# Shaping a minibinder against a Chloroflexota BON domain-containing protein

The target, a BON domain-containing protein from Chloroflexota: MAGHKNPDSIRNQVEDLLFSYPPLRESHCPVSVSVRDGLVELNGIVRTSIMRDMAEVLAWSVPGVKEVVNNLLVDVEIEKAVAQRLAADERTRPWCTSLRVRVIRGKALLFGDVPEEAREAVLQVVKEIPGVLGVEFATQPMPL

The starting binder, a 70-residue minibinder: SEEDEKRIEDLAKRHGIPSGDFTSMLVLALKHSRKGQKDKLIKVLEKNFKEYPEYLKELIKVVEKHYENQ

Predicted structure:
């Protein structure tokens, strides 16, 4: 390692570590790395909280890293938050057991049926959850 | 190390834990880690495997042994 701080060199090393791990590389989740003065920012979405936490550990392993800001969102945590909110909100609670949610890169798909008059309330409640970039009712059965 | 990866995978199988993606990340983290990162790694393990205390205990042993050999 040269003795000067090069954010592209640190960024490349962090990216090499993160994307040498095939499940992260092949998950199609967008993960980006930016580096400024030894400050590494991790942005994007991963599938699980352990992937988010381990990405931070890997970033800290690169020489020259002084601080890591982990802004990664986690699809599985968003899925849990959606289910919990639907069960808690008075507008959606009557229907929450008939709905299942899948979140992929922040896009929420709702599987199940609700009365027509309840659909807008369900969509609105889900849109309010941090990390939800879009929501719609699925037109096909939930994949296994 | 390949021995650590196999041990971690065997431990996951014994405890019925799906582990493949995590095992590779853990091995990579151990390969590239510095001594100051041991506590960070253990905190991550405790956070994510608190529902599997026997697996967690064995993972921590692997991590601590790795840093003793540094």
């Amino acid at each position: 390692m040269a003795g000067h701080k090069n954010p592209d060199s640190i960024r490349n090393q962090v990216e090499d570590l993160l994307f040498s791990y095939p499940p992260l590389r092949e998950s199609h989740c967008p993960v980006s790395v930016s580096v400024r003065d030894g400050l590494v920012e991790l942005n994007g979405i991963v599938r699980t909280s352990i992937m988010r936490d381990m990405a931070e550990v890997l970033a800290w392993s690169v020489p020259g890293v002084k601080e890591v800001v982990n802004n990664l969102l986690v699809d599985v945590e968003i899925e849990k938050a959606v289910a919990q909110r639907l069960a808690a909100d008075e507008r959606t609670r009557p229907w929450c057991t008939s709905l299942r949610v899948r979140v992929i890169r922040g896009k929420a798909l709702l599987f199940g049926d609700v009365p027509e008059e309840a659909r807008e309330a369900v969509l609105q409640v889900v849109k309010e959850i941090p990390g939800v970039l879009g929501v719609e009712f699925a037109t096909q059965p939930m994949p296994l | 190390s390949e021995e650590d990866e196999k041990r971690i995978e065997d431990l996951a199988k014994r405890h019925g834990i799906p582990s493949g993606d995590f095992t590779s990340m853990l091995v990579l983290a151990l390969k590239h880690s510095r001594k100051g990162q041991k506590d960070k790694l253990i905190k991550v393990l405790e956070k994510n495997f608190k529902e599997y205390p026997e697996y967690l205990k064995e993972l921590i042993k692997v991590v601590e042994k790795h840093y003793e050999n540094q």

The site was a largely helical surface of the target. Its hydrophobic middle, including M54, V57 and L58, was flanked by L17 through P23, by S49, I50 and the acidic D53, and by W60, S61 and the loop that follows them. The binder faced it with helices 2 and 3 and their neighbouring loops. All structures and binding changes described here came from computation, and none was measured in the lab.

## The edges of the site

Trial 1 introduced Q37H/K40E in helix 3, which according to the prediction made the binder worse at holding the target. Q37 had hydrogen-bonded to the backbone of target V57 and rested against W60 and S61, whereas H37 only grazed the latter two. K40 had lain along target W60, but E40 found no lasting partner. Lysine's long, flexible chain may suit an indole ring better than a shorter acid does. The starting design remained the current lead.

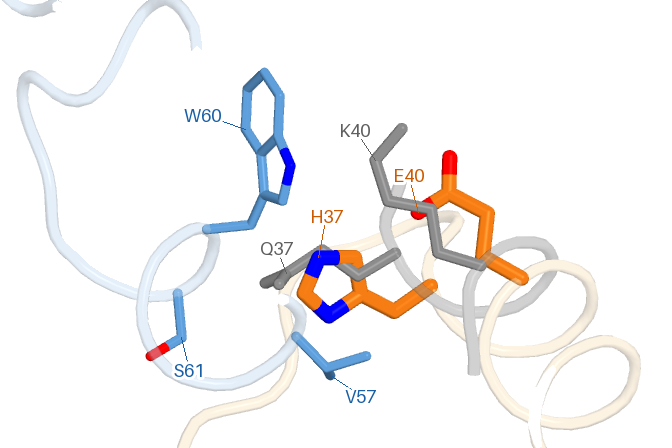
Q37H/K40E near target V57, W60 and S61, with old side chains in gray, new ones in orange and target residues in blue. Here and below, any dashes link polar atoms that lie close in one sampled model; the text counts only contacts that most of the models share.

Trial 2 made S24T/N48H and, relative to the current lead, gave a better predicted binder. In helix 2, T24 met target Y21 as serine had. In helix 3, H48 kept asparagine's hydrogen bond to target D53 and its contact with I50, while trading a hydrogen bond to S49 for packing. Histidine offers both a polar group and a flat ring, a plausible match for this mixed surface, though either substitution could have supplied the gain. Both were carried forward.

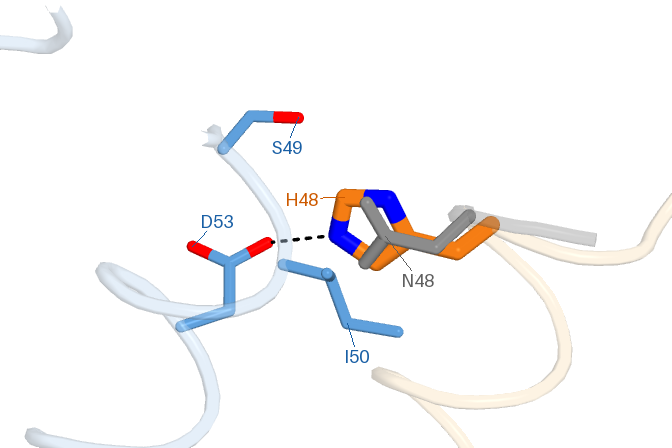
N48H beside target S49, I50 and D53.

Trial 3 tested D21N/K40R, and with these present the binder's predicted hold stayed about the same. Binder loop residue N21 reproduced aspartate's contacts with target Y21 and P23, including a backbone hydrogen bond that needs no particular side-chain charge. R40 stayed against target W60 and also reached V57. Neither substitution was kept.

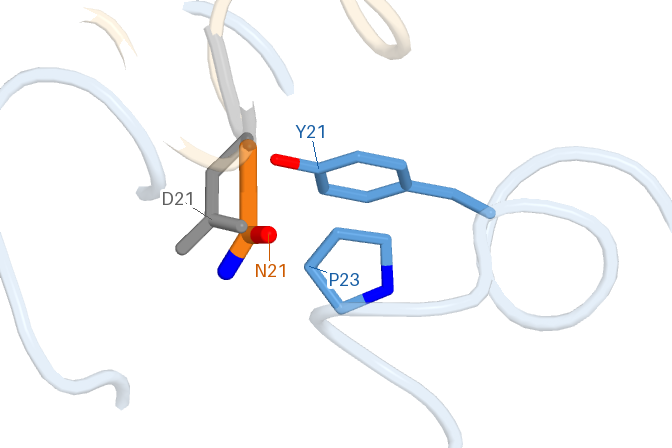
D21N beside target Y21 and P23.

In trial 4, the predicted interaction between the target and the L28R/K40Y variant suffered. L28, in helix 2, had nestled against target S20 and Y21. Arginine instead touched L17 and hydrogen-bonded to S20. Y40 left target W60 for E56 and V57, forming a hydrogen bond with E56. The new polar bonds apparently did not repay the lost contact with aromatic rings, and the pair was dropped.

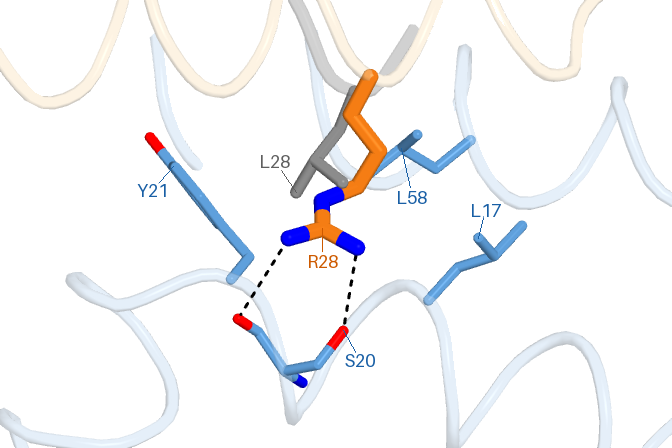
L28R among target L17, S20, Y21 and L58.

## Helix 2 and the loop that follows

For the E3A/A29P variant of trial 5, the interface was predicted to bind better. Binder position 3, in helix 1, had no lasting target contact before or after. In helix 2, A29 had only skimmed target M54, V57 and L58, while P29 settled against Y21 and M54, and the neighbouring binder L28 reached L58. Proline often disturbs helices, but here its compact nonpolar ring may have filled space that alanine left open. The variant became the current lead.

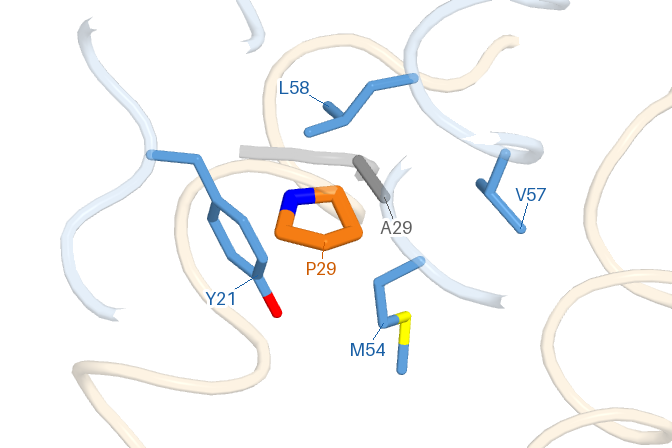
A29P facing target Y21, M54, V57 and L58.

Trial 6 introduced M25I/R34M, which according to the prediction weakened the binder's grip. I25, in helix 2, retained methionine's backbone hydrogen bond to target Y21 and its contact with I50, and added packing against Y21 and M54. In the binder's loop, R34 had brushed target W60, S61 and P63, and M34 made no lasting contact. These contacts did not clearly explain the decline, and the current lead stood.

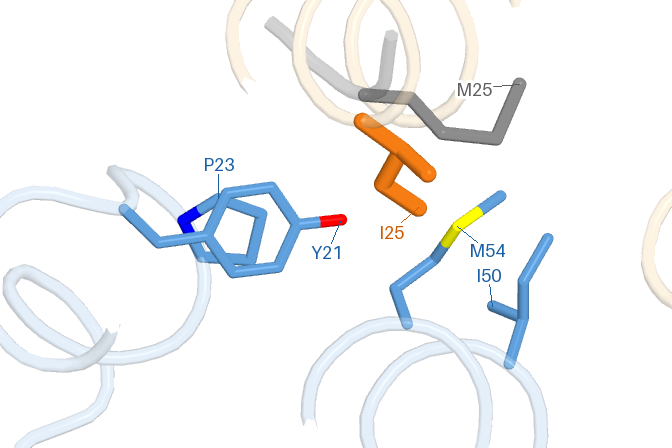
M25I among target Y21, P23, I50 and M54.

Trial 7 made H32N/L59T, a better predicted binder than the current lead. Binder loop residue H32 had leaned on target L17, whereas N32 hydrogen-bonded to the backbone of S61 and lay against S61 and P63. A small amide is well suited to backbone groups exposed at the end of a helix. Binder position 59, in helix 4, stayed off the interface, although an indirect effect could not be excluded. Both were kept, and in this new lead binder R34 also hydrogen-bonded to the target's backbone at W60, V62 and V65.

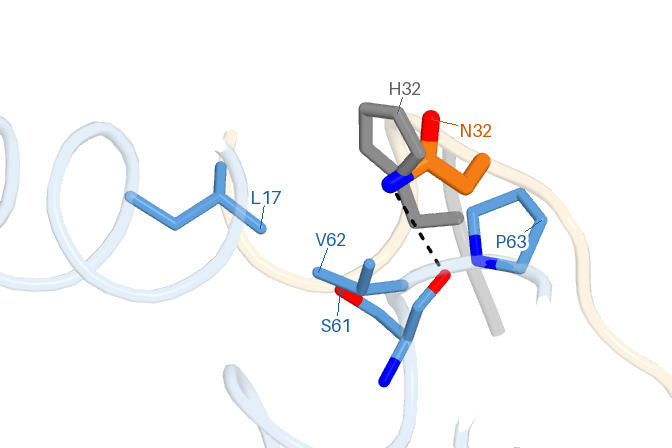
H32N with target L17, S61, V62 and P63, the old binder laid onto the new pose.

Trial 8 tested K31E/R34L, and with these present the predicted hold loosened greatly. K31, in helix 2, had been only marginally in contact with target L17, and E31 made no lasting contact. L34 touched target L58 and S61 but gave up arginine's backbone hydrogen bonds, and the binder shifted on the site. Leucine's side chain cannot donate hydrogen bonds, which probably contributed. The pair was discarded.

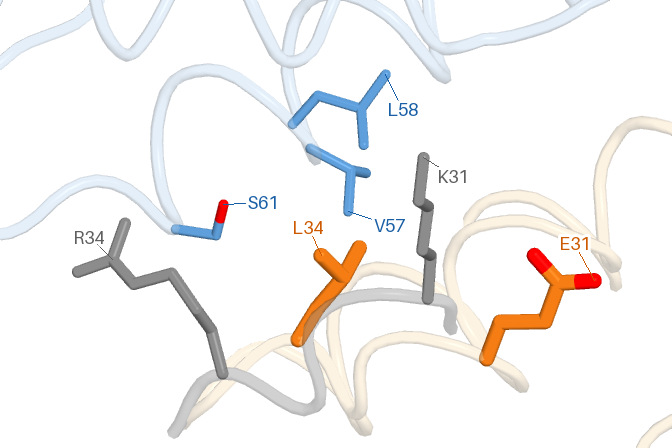
R34L/K31E near target V57, L58 and S61, the old binder laid onto the new pose.

In trial 9, the modelled interaction with the R34S/L41W variant suffered badly. Serine, though polar, is much shorter than arginine, and S34 lost hold of the target's loop. In helix 3, W41 kept leucine's contact with target V57 and added M54, but the binder shifted and its L28 came away from target S20 and Y21. The missing arginine, the added bulk or both could have been responsible. Neither change was retained.

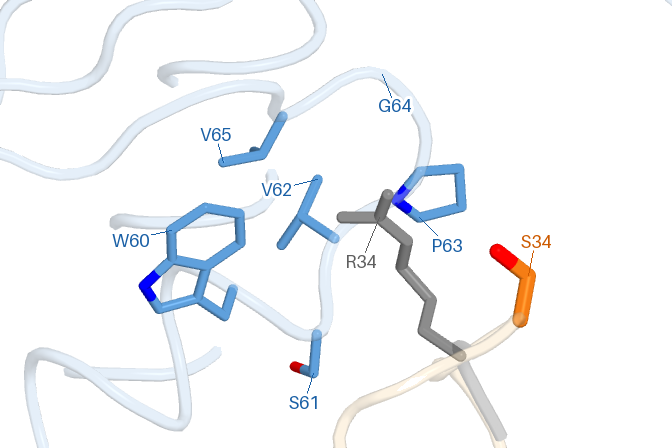
R34S opposite target W60 through V65.

## The hydrophobic middle and its flanks

For the P29A/L41A variant of trial 10, the interface was predicted to bind far worse. In the current lead, P29 sat against target M54 and L58, and L41 against V57. Neither alanine maintained a contact, and binder L28 also lost target L17 and Y21. Trimming both side chains probably left the middle of the interface underfilled, and the current lead was unchanged.

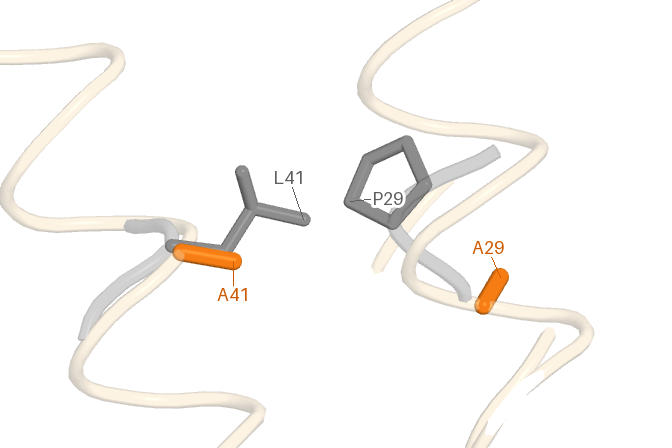
P29A/L41A, the old binder laid onto the new pose, with no target residue close enough to be drawn.

Trial 11 introduced R34S/H48F, which according to the prediction made the binder much worse at holding the target. S34 again had no lasting partner. F48 lay against target D53, M54 and V57, without histidine's hydrogen bond to D53 or its contacts with S49 and I50. The binder took up a different pose, plausibly because polar anchors on both flanks had gone together. The pair was rejected.

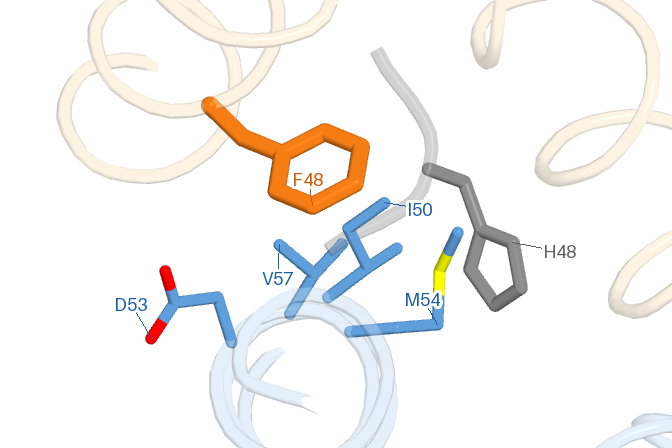
H48F near target I50, D53, M54 and V57, the old binder laid onto the new pose.

Trial 12 made T24P/K40R, a far poorer predicted binder than the current lead. T24 had rested against target Y21 and P22, which proline scarcely reached, and binder N32 lost its hydrogen bond to S61. R40 still met target W60. Since K40R had appeared in the neutral trial 3, albeit on an earlier lead, suspicion fell mainly on the proline, which may have distorted this part of helix 2. Neither was kept.

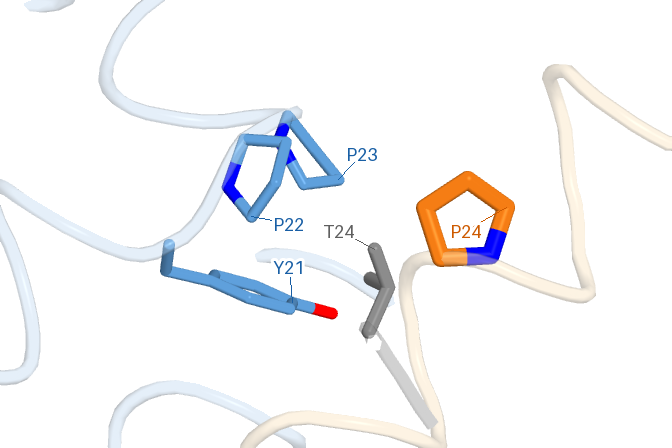
T24P beside target Y21, P22 and P23.

Trial 13 tested P29L/K40R, and with these present the predicted hold loosened. L29 kept contact with target L58 but exchanged M54 for V57, while R40 remained on W60. Binder T24 lost target Y21, and N32 lost its bond to S61. Together with the alanine variants, this suggested that proline's particular size or shape suited position 29, and the current lead retained it.

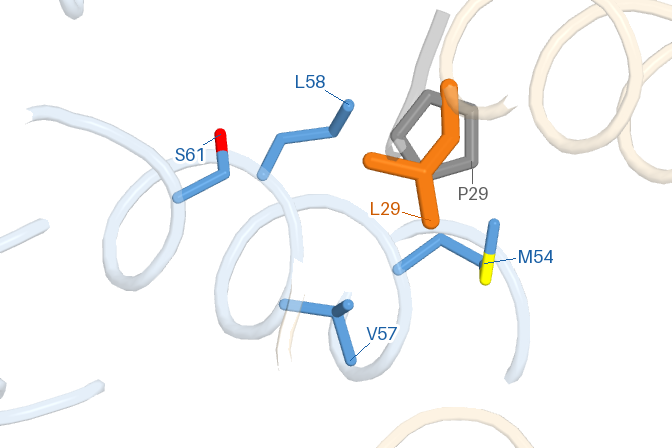
P29L facing target M54, V57, L58 and S61.

## Around target D53 and L17

In trial 14, the predicted interaction with the V44R/H48I variant suffered severely. V44, in helix 3, had sat against target D53 and M54. Arginine formed salt bridges with D53 and E56 but left M54. I48 touched target D53 and M54, yet could not replace histidine's hydrogen bond, and the binder adopted another pose. Complementary charge evidently did not make up for the disruption, and the pair was dropped.

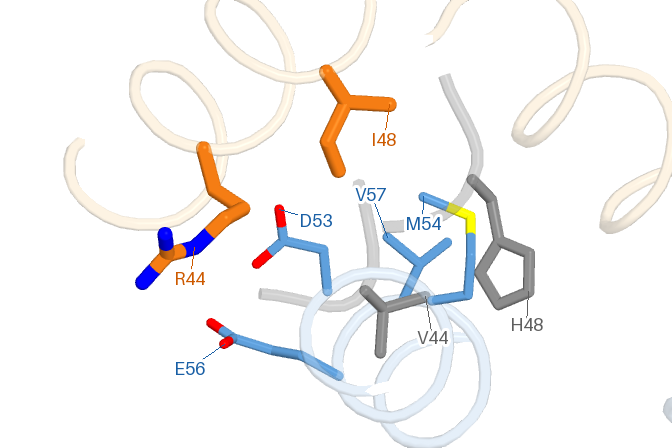
H48I/V44R near target D53, M54, E56 and V57, the old binder laid onto the new pose.

For the L28Y/R34V variant of trial 15, the interface was predicted to bind worse. Y28 preserved leucine's contacts with target L17, S20, Y21 and L58, reached P22, and hydrogen-bonded to the backbone of L17. V34, however, merely grazed target S61. The loss of arginine's backbone bonds may have masked any benefit from tyrosine, whose own effect remained unknown. The current lead stood.

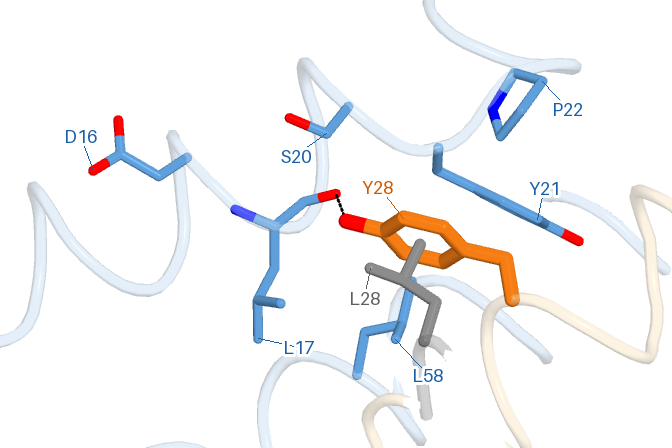
L28Y among target D16, L17, S20, Y21, P22 and L58.

Trial 16 introduced K31Y/K47Y, which according to the prediction left the binder far worse at holding the target. Y31 found no lasting partner. K47, in helix 3, had formed a salt bridge with target D53 despite lying near the like-charged R52, and Y47 made only glancing contact with D53. Binder N32 also came off target S61. The lost ion pair was a likely contributor, and both substitutions were discarded.

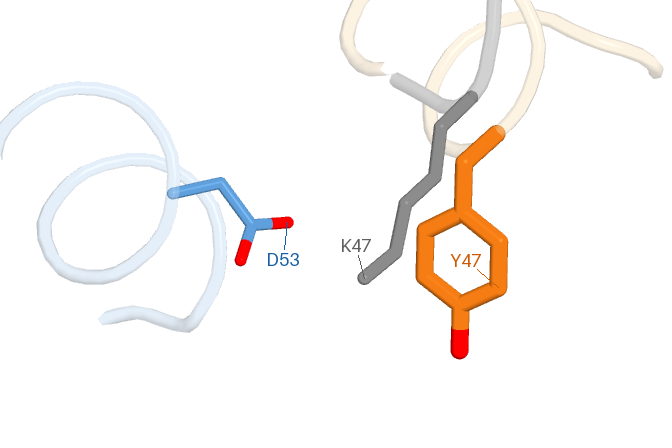
K47Y beside target D53.

Trial 17 made K40I/K47H, a much poorer predicted binder than the current lead. I40 touched target D53 instead of W60, while H47 met I50 and made no salt bridge. The binder shifted, and its L28 lost target S20 and Y21. Histidine is shorter than lysine and usually uncharged, so this result, like the tyrosine variant's, was consistent with a need for a long cation at position 47. The pair was not kept.

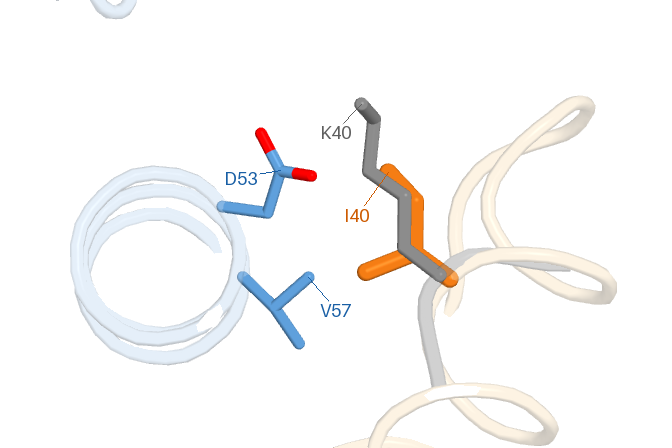
K40I near target D53 and V57, the old binder laid onto the new pose.

## What the target asks of a binder

The best design was the lead from trial 7, carrying E3A/S24T/A29P/H32N/N48H/L59T. It had a confidently modelled interface and was predicted to bind far better than the starting design.

Its sequence: SEADEKRIEDLAKRHGIPSGDFTTMLVLPLKNSRKGQKDKLIKVLEKHFKEYPEYLKETIKVVEKHYENQ

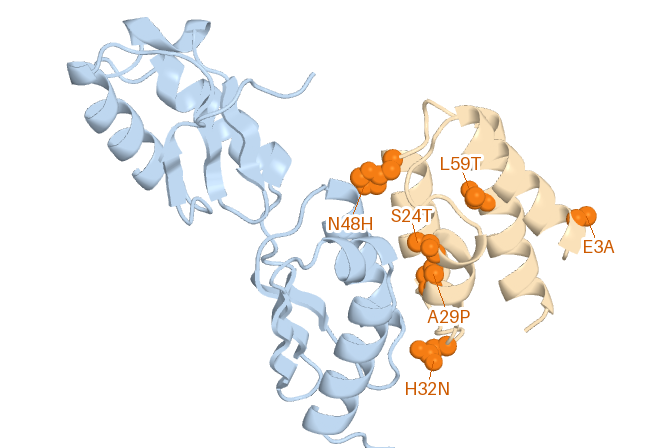
The final complex, with the target in pale blue, the binder in pale orange and side chains that differ from the start as orange spheres.

Because substitutions came in pairs, preferences at single positions remained inferences. Across the middle, the predictions favored moderately sized nonpolar side chains: binder L28 against target L17, Y21 and L58, P29 against M54 and L58, L41 against V57, and V44 against M54. Binder T24 covered target Y21 and P22, while M25 and F49 met I50.

On the flanks, the predictions favored polar groups with the right reach. Binder N32 and R34 hydrogen-bonded to the target's backbone between W60 and V65, with Q37 nearby and lysine, or possibly arginine, at position 40 lying along W60. Binder K47 and H48 engaged target D53 through a salt bridge and a hydrogen bond.

The predictions disfavored variants that replaced binder R34, removed the charge at 47, made 48 purely hydrophobic, put arginine at 28 or 44, introduced proline at 24, or moved 29 and 41 to much smaller or bulkier side chains. They favored a snug nonpolar middle with its polar anchors intact, even over variants that offered new contacts elsewhere.